The site on this HPr family phosphocarrier protein poses a problem of mixed chemistry. Its largely helical surface sets alanines, leucines and a phenylalanine among charged side chains, so a binder must cover nonpolar patches without stranding charges away from water.

Target: MITKKLKVLNRAGIHARPAALIAQTANKFSSNLMFKKDNAEINAKSIMGIITMSAGYDTELILTAEGDDAAEAVAAIELLFTGKFEEE

Starting nanobody: QVQLQESGGGLVQPGGSLRLSCAASGGTSDNYVMSWVRQAPGEGREWVSSINWSSGTIFYADSVKGRFTIARDNVKNTLYLLMDSLKSDDTAVYYCAKLDLPSPTKMERHWGQGTQVTVSS

A model of the two together, with the target as the first chain:
């Protein structure tokens, strides 16, 4: 199991478009991918789960990944976060 | 275009050691993950180890922790797998894989042709 701390860097936060990008990217991998925000766990492959997470600017999240492509999945999702979901 | 060339496989006795190499060329991004994946006869592919090339972060499967070491040479653009304390169940074709991430929405996975490792008395 791999964990990675991520921060929401775009000013608009994780609304429908970043949520779709995250879910689309996560769904390219077979690993189990979960965000942890506070004490809640959210399926990173679920666009509705990600929207409901309601993560605003400057929010920290923990991504957990388990599976044969976990290292690859983490690298891809991290790149979305550091690139501000192509919004800025 | 990405090309991956493995070498270093062979026949070794139980308890022995081998070093696998994977020479990588091509690609357009500094963001990629390189991995070793093995496949025993009649089995599916089993992930062995990965390294995130830019961050240097390394991961191992539980079955190889403490026995295998993944390493890189940035000058030669070469990935290594040092295998110690080899057992018969390590017998497999070992593949080098690269996930190239030029952007988060564009990714390409590339495979080498594999190198055979046989652990037998």
């Amino acid at each position: 199991m791999i964990t990675k701390k991520l921060k929401v860097l775009n000013r608009a936060g994780i609304h429908a478009r970043p949520a779709a990008l995250i879910a689309q990217t996560a769904n390219k991998f077979s690993s189990n991918l979960m965000f942890k925000k506070d004490n809640a766990e959210i399926n990173a492959k679920s666009i509705m789960g990600i929207i409901t997470m309601s993560a605003g600017y400057d929010t920290e999240l923990i991504l957990t990944a388990e599976g044969d492509d976990a290292a690859e999945a983490v690298a891809a999702i991290e790149l979305l976060f550091t690139g501000k979901f192509e919004e800025e | 275009q990405v090309q991956l060339q493995e070498s270093g496989g062979g026949l070794v006795q139980p308890g022995g050691s081998l070093r696998l190499s994977c020479a990588a060329s091509g690609g357009t991004s500094d963001n990629y993950v390189m991995s070793w994946v093995r496949q025993a006869p009649g089995e599916g592919r089993e992930w062995v180890s990965s390294i995130n090339w830019s961050s240097g972060t390394i991961f191992y499967a539980d079955s190889v922790k403490g026995r295998f070491t993944i390493a890189r040479d940035n000058v030669k653009n070469t990935l290594y797998l040092l295998m110690d304390s080899l057992k018969s169940d390590d017998t497999a074709v070992y593949y080098c894989a690269k996930l190239d991430l030029p952007s988060p929405t564009k990714m390409e996975r590339h495979w080498g042709q594999g190198t055979q490792v046989t652990v037998s008395s």

Numbering runs sequentially along each chain and follows no antibody scheme. All complexes here are modeled, and the binding outcomes are predictions drawn from them.

Each variant is compared with the parent, the best design so far.

## Variant 1

S50D and F59L alter binder CDR2, where S50 grazes target A71 and F59 rests against I2 and A71. P104T replaces a CDR3 proline lying on target L79 and L80. The variant comes out behind in the prediction. The binder docks differently: D50 hydrogen-bonds to target S46, L59 meets N43, K45 and S46, and T104 has no lasting partner. The lost rings may have anchored the original placement.

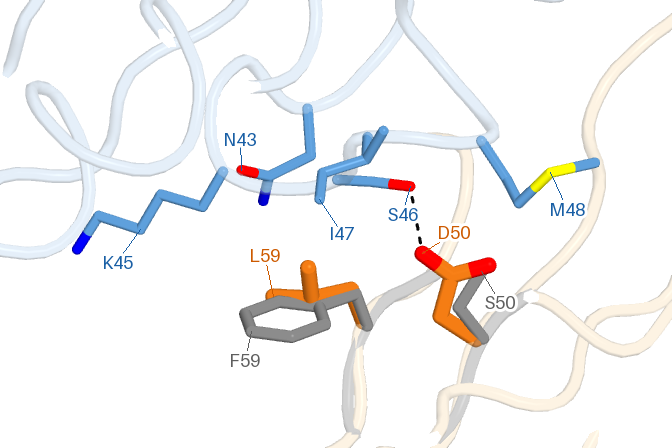
F59L and S50D near target N43, K45 and S46, old binder overlaid on the new pose (old side chains gray, new orange, target blue). These views use one predicted model apiece and draw its polar contacts as dashes; the description keeps to bonds found in a majority of the models.

## Variant 2

S103G removes a CDR3 side chain that brushes target L79. Predicted binding is essentially unchanged. Glycine still brushes L79, though binder P104 loses that leucine. The serine hydroxyl seems dispensable.

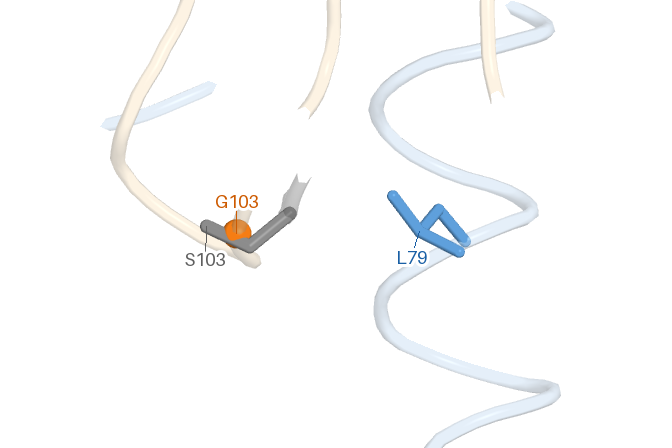
S103G beside target L79.

## Variant 3

N31L changes a CDR1 residue grazing target L79, P104N removes the proline on L79 and L80, and R109N removes CDR3's salt bridge to E72. Together they are predicted to impair binding severely. No reliable complex emerges, plausibly because asparagine replaces neither a nonpolar ring nor a positive charge.

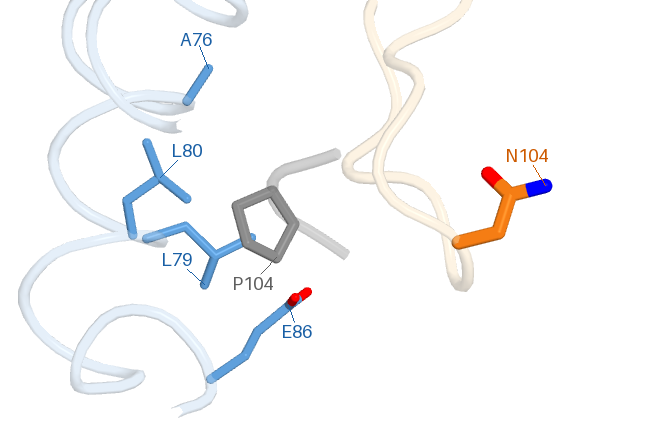
P104N overlaid on the parent's pose, near target L79 and L80.

## Variant 4

Binder N52, in CDR2, skims target A75, F59 covers I2 and A71, and CDR3's L101 lies over A75 and A76. With N52L, F59D and L101I, the nanobody is less likely to bind, by the model. L52 settles on target A75 and I101 on A76 and L79, while D59 keeps only I2. A carboxylate against that nonpolar residue may be the cost.

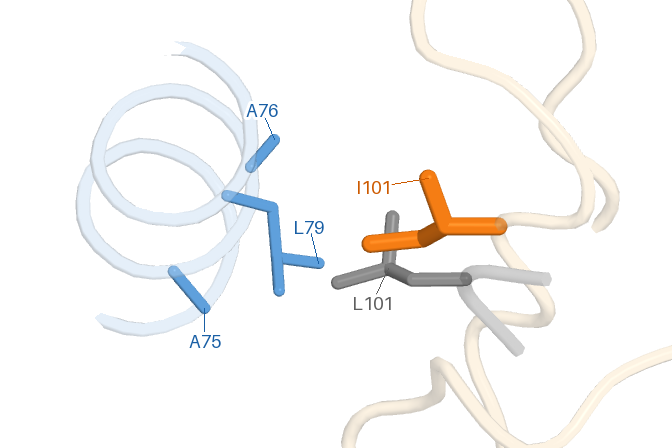
L101I with target A75, A76 and L79.

## Variant 5

S35G trims a CDR1 serine just reaching target E72, F59I replaces the ring on I2 and A71, and R109S removes the salt bridge to E72. This set comes out far behind in the prediction. The model finds no dependable placement, perhaps for want of the ring, the charge pair or both.

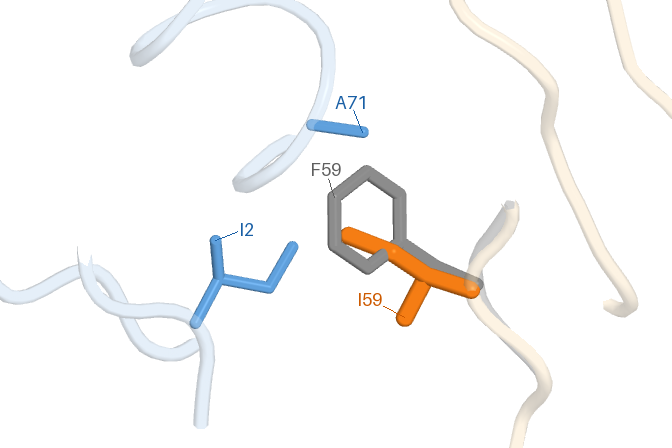
F59I overlaid on the parent's pose, near target I2 and A71.

## Variant 6

V33I enlarges a CDR1 side chain resting on target E72. The prediction is about level with the parent. Isoleucine also reaches target A71, so there appears to be room for the extra carbon but little reward.

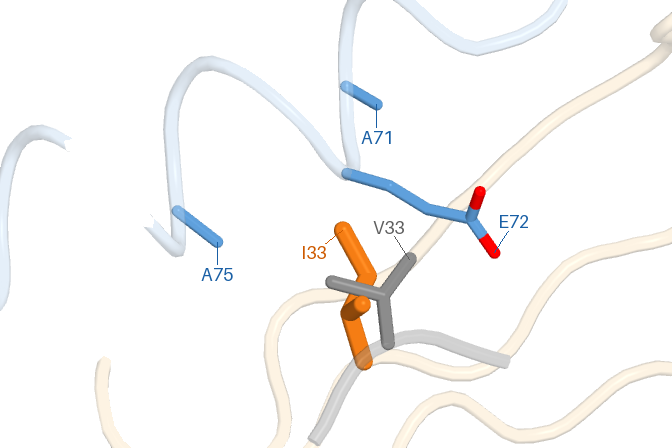
V33I with target A71, E72 and A75.

## Variant 7

L99F, L101I and M107Y all fall in CDR3, where L99 contacts target F29 and E72, L101 contacts A75 and A76, and M107 contacts K28 and F29. The combination is expected neither to help nor to hurt. F99 keeps its partners, I101 adds target L79, and Y107 trades F29 for A76. Binder P104 leaves L79 and L80, so gains and losses may cancel.

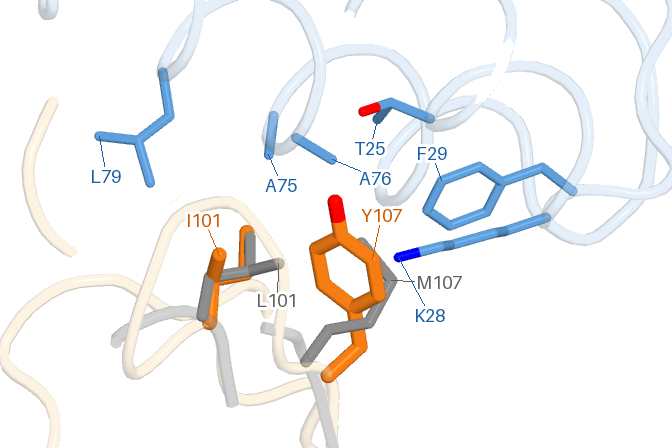
M107Y and L101I near target K28, F29, A76 and L79.

## Variant 8

N31Q, L101Y and P104I change binder residues along one target helix: N31 grazes L79, L101 covers A75 and A76, and P104 covers L79 and L80. The replacements are predicted to impair binding. Q31 makes no lasting contact, Y101 shifts to target A76 and L79, and I104 to L21 and L80. Larger side chains may seat the loop less well.

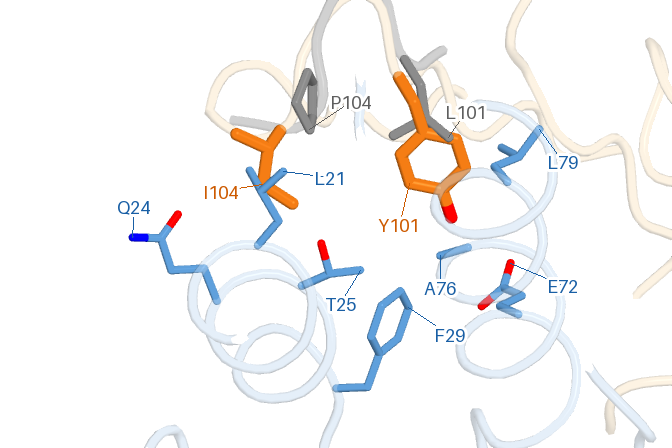
P104I and L101Y near target L21, A76 and L79, old binder overlaid on the new pose.

## Variant 9

V33G removes the binder side chain on target E72, F59L replaces the ring on I2 and A71, and S103D puts a charge where serine brushes L79. By the model, binding is much less likely. The pose slides, taking L59 to target A75 and G33 toward L79, while binder L99 leaves F29 and E72. The smaller side chains probably hold the nanobody in register poorly.

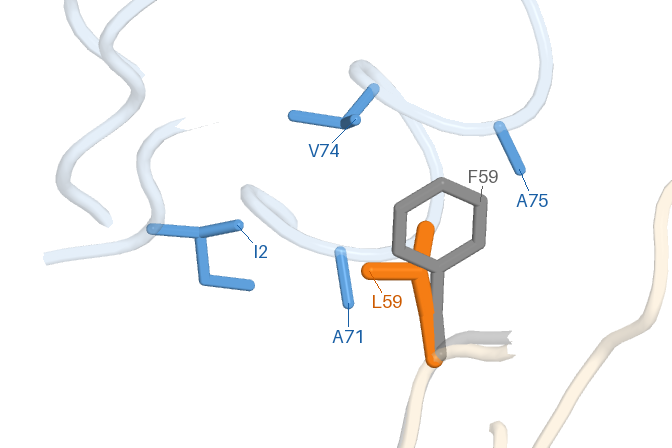
F59L near target I2, A71 and A75, old binder overlaid on the new pose.

## Variant 10

L99F and M107F put rings where binder L99 meets target F29 and E72 and M107 meets K28 and F29. K106D reverses a CDR3 charge with no steady partner. The variant comes out ahead in the prediction and becomes the parent. Both phenylalanines keep the old partners, and binder L101 gains L79, while V33 loses E72. Aromatic packing around target F29 is a plausible reason, although L99F also appears in the neutral variant 7 and D106 could contribute.

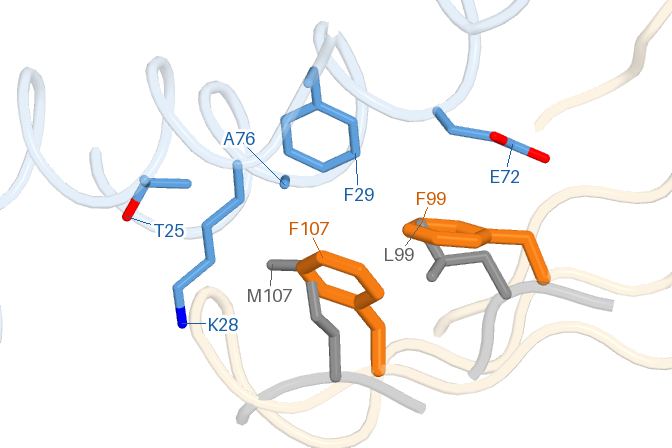
M107F and L99F with target K28, F29 and E72.

## Variant 11

Y32F in CDR1 and S54N in CDR2 change residues without stable contacts, while N52L changes one skimming target A75 and E78. Predicted binding holds about steady, and the parent stays. L52 lies against target A75, but binder F59 loses A71, possibly an even trade.

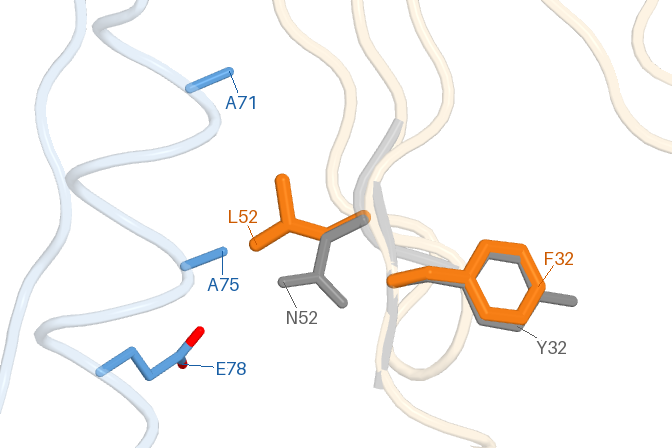
N52L and Y32F with target A71, A75 and E78.

## Variant 12

F59Q and F99H make polar the binder positions facing target I2 and A71, and F29 and E72, respectively. L101V shortens the side chain across A75, A76 and L79. These replacements are expected to hurt badly. No convincing pose remains, which suggests that too much nonpolar surface is gone.

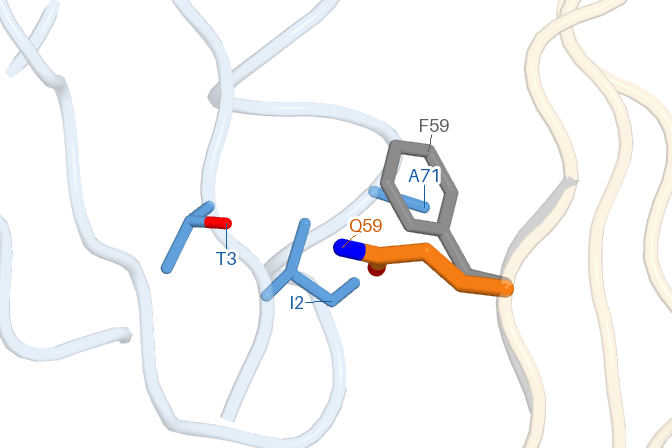
F59Q overlaid on the parent's pose, near target I2, T3 and A71.

## Variant 13

P102L replaces a CDR3 proline with no regular target contact. It is predicted to improve binding and is carried forward. L102 only grazes target L79. Binder V33 regains E72 and R109 hydrogen-bonds to the D68 backbone, but F59 loses A71, and L101 and P104 lose L79. These contacts do not clearly explain the gain; releasing proline's backbone constraint may matter.

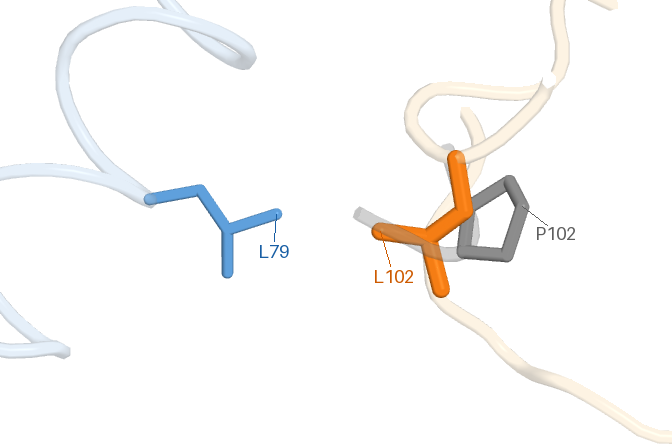
P102L beside target L79.

## Variant 14

L101I moves the branch point of the binder side chain on target A75 and A76, while S54N and S103G alter residues now lacking steady partners. The prediction puts this variant ahead, making it the parent. I101 adds target L79, and binder P104 nestles against L21 and L80, with a backbone hydrogen bond to T25. Each replacement has appeared before without an overall gain, so the benefit may depend on their combination or on the remodeled CDR3.

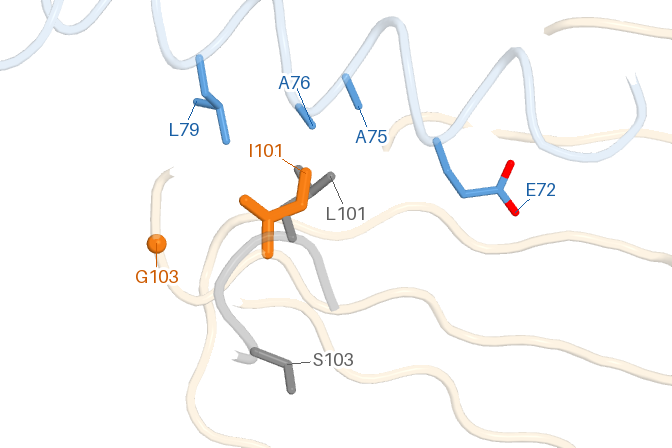
L101I and S103G with target A75, A76 and L79.

## Variant 15

I101D puts a charge at the binder position covering target A75, A76 and L79. T105K replaces a CDR3 threonine against Q24 and K28, and F107I removes the ring on K28, F29 and A76. The result falls far behind in the prediction, and its pose is uncertain. Burying aspartate, placing lysine near target K28 and losing the ring could each be responsible.

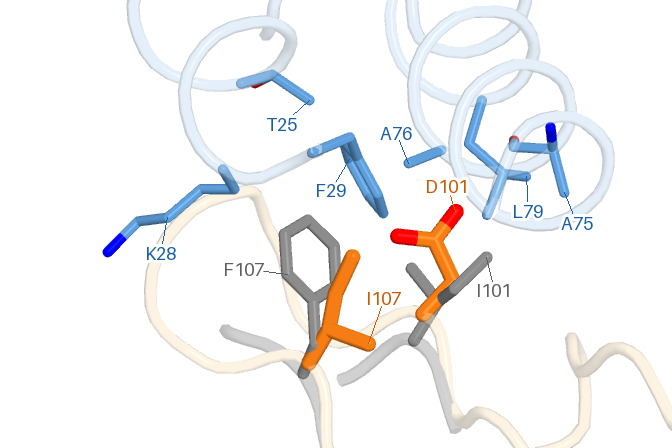
F107I and I101D overlaid on the parent's pose, near target K28, F29, A76 and L79.

## Variant 16

Binder N31 now rests on target L79, P104 on L21 and L80, and T105 on Q24 and K28. N31W, P104V and T105D together are expected to hurt. W31 contacts target E78 and L79 and hydrogen-bonds to the A75 backbone, while D105 hydrogen-bonds to Q24 and forms a salt bridge with K28. V104, however, only skims L21, T25 and L80. Losing proline's fit and backbone hydrogen bond may outweigh the additions.

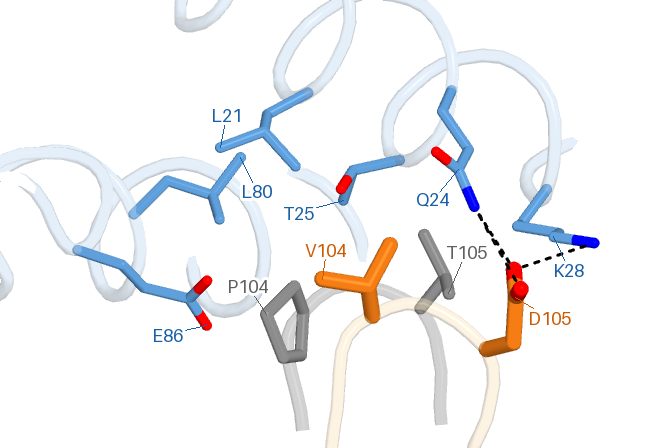
P104V and T105D with target L21, Q24, T25, K28 and L80.

## Variant 17

F107W enlarges the binder ring against target K28, F29 and A76. This replacement alone makes binding far less likely, by the model. Tryptophan keeps those partners and adds target T25, but binder P104 loses L21 and L80, and T105 loses Q24. The bulkier ring probably pries the neighboring loop away.

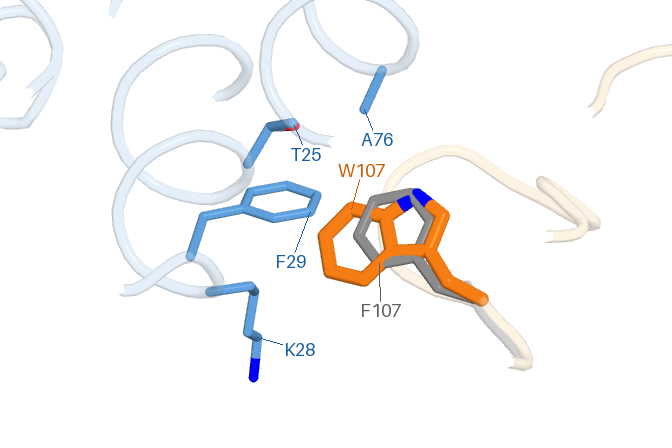
F107W with target T25, K28, F29 and A76.

## What the predictions favor

The best design is variant 14, far ahead of the start in predicted binding and with a confidently modeled interface. It carries S54N, L99F, L101I, P102L, S103G, K106D and M107F.

Final sequence: QVQLQESGGGLVQPGGSLRLSCAASGGTSDNYVMSWVRQAPGEGREWVSSINWNSGTIFYADSVKGRFTIARDNVKNTLYLLMDSLKSDDTAVYYCAKFDILGPTDFERHWGQGTQVTVSS

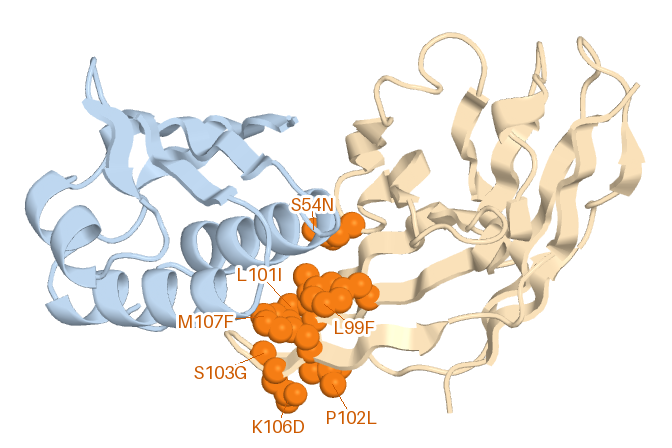
The final complex, target pale blue and binder pale orange, with side chains changed from the start as orange spheres.

The predictions favor a closely fitted, largely nonpolar CDR3. Binder F99 and F107 both meet target F29, I101 spans A75, A76 and L79, P104 sits against L21 and L80, and the small polar T105 lies beside Q24 and K28. Outside that loop, binder F59 covers target I2, valine or isoleucine at 33 meets E72, and N31 rests on L79.

The clearest thing to avoid is tryptophan at binder position 107. Every variant replacing binder F59, P104 or R109 also falls behind in the prediction, as do those with histidine at 99 or aspartate at 101. These replacements always come with others, so individual blame is uncertain, and R109 is not among the final contacts. Overall, the model prefers side chains that let the whole loop settle on the target to ones that add local contacts at their neighbors' expense.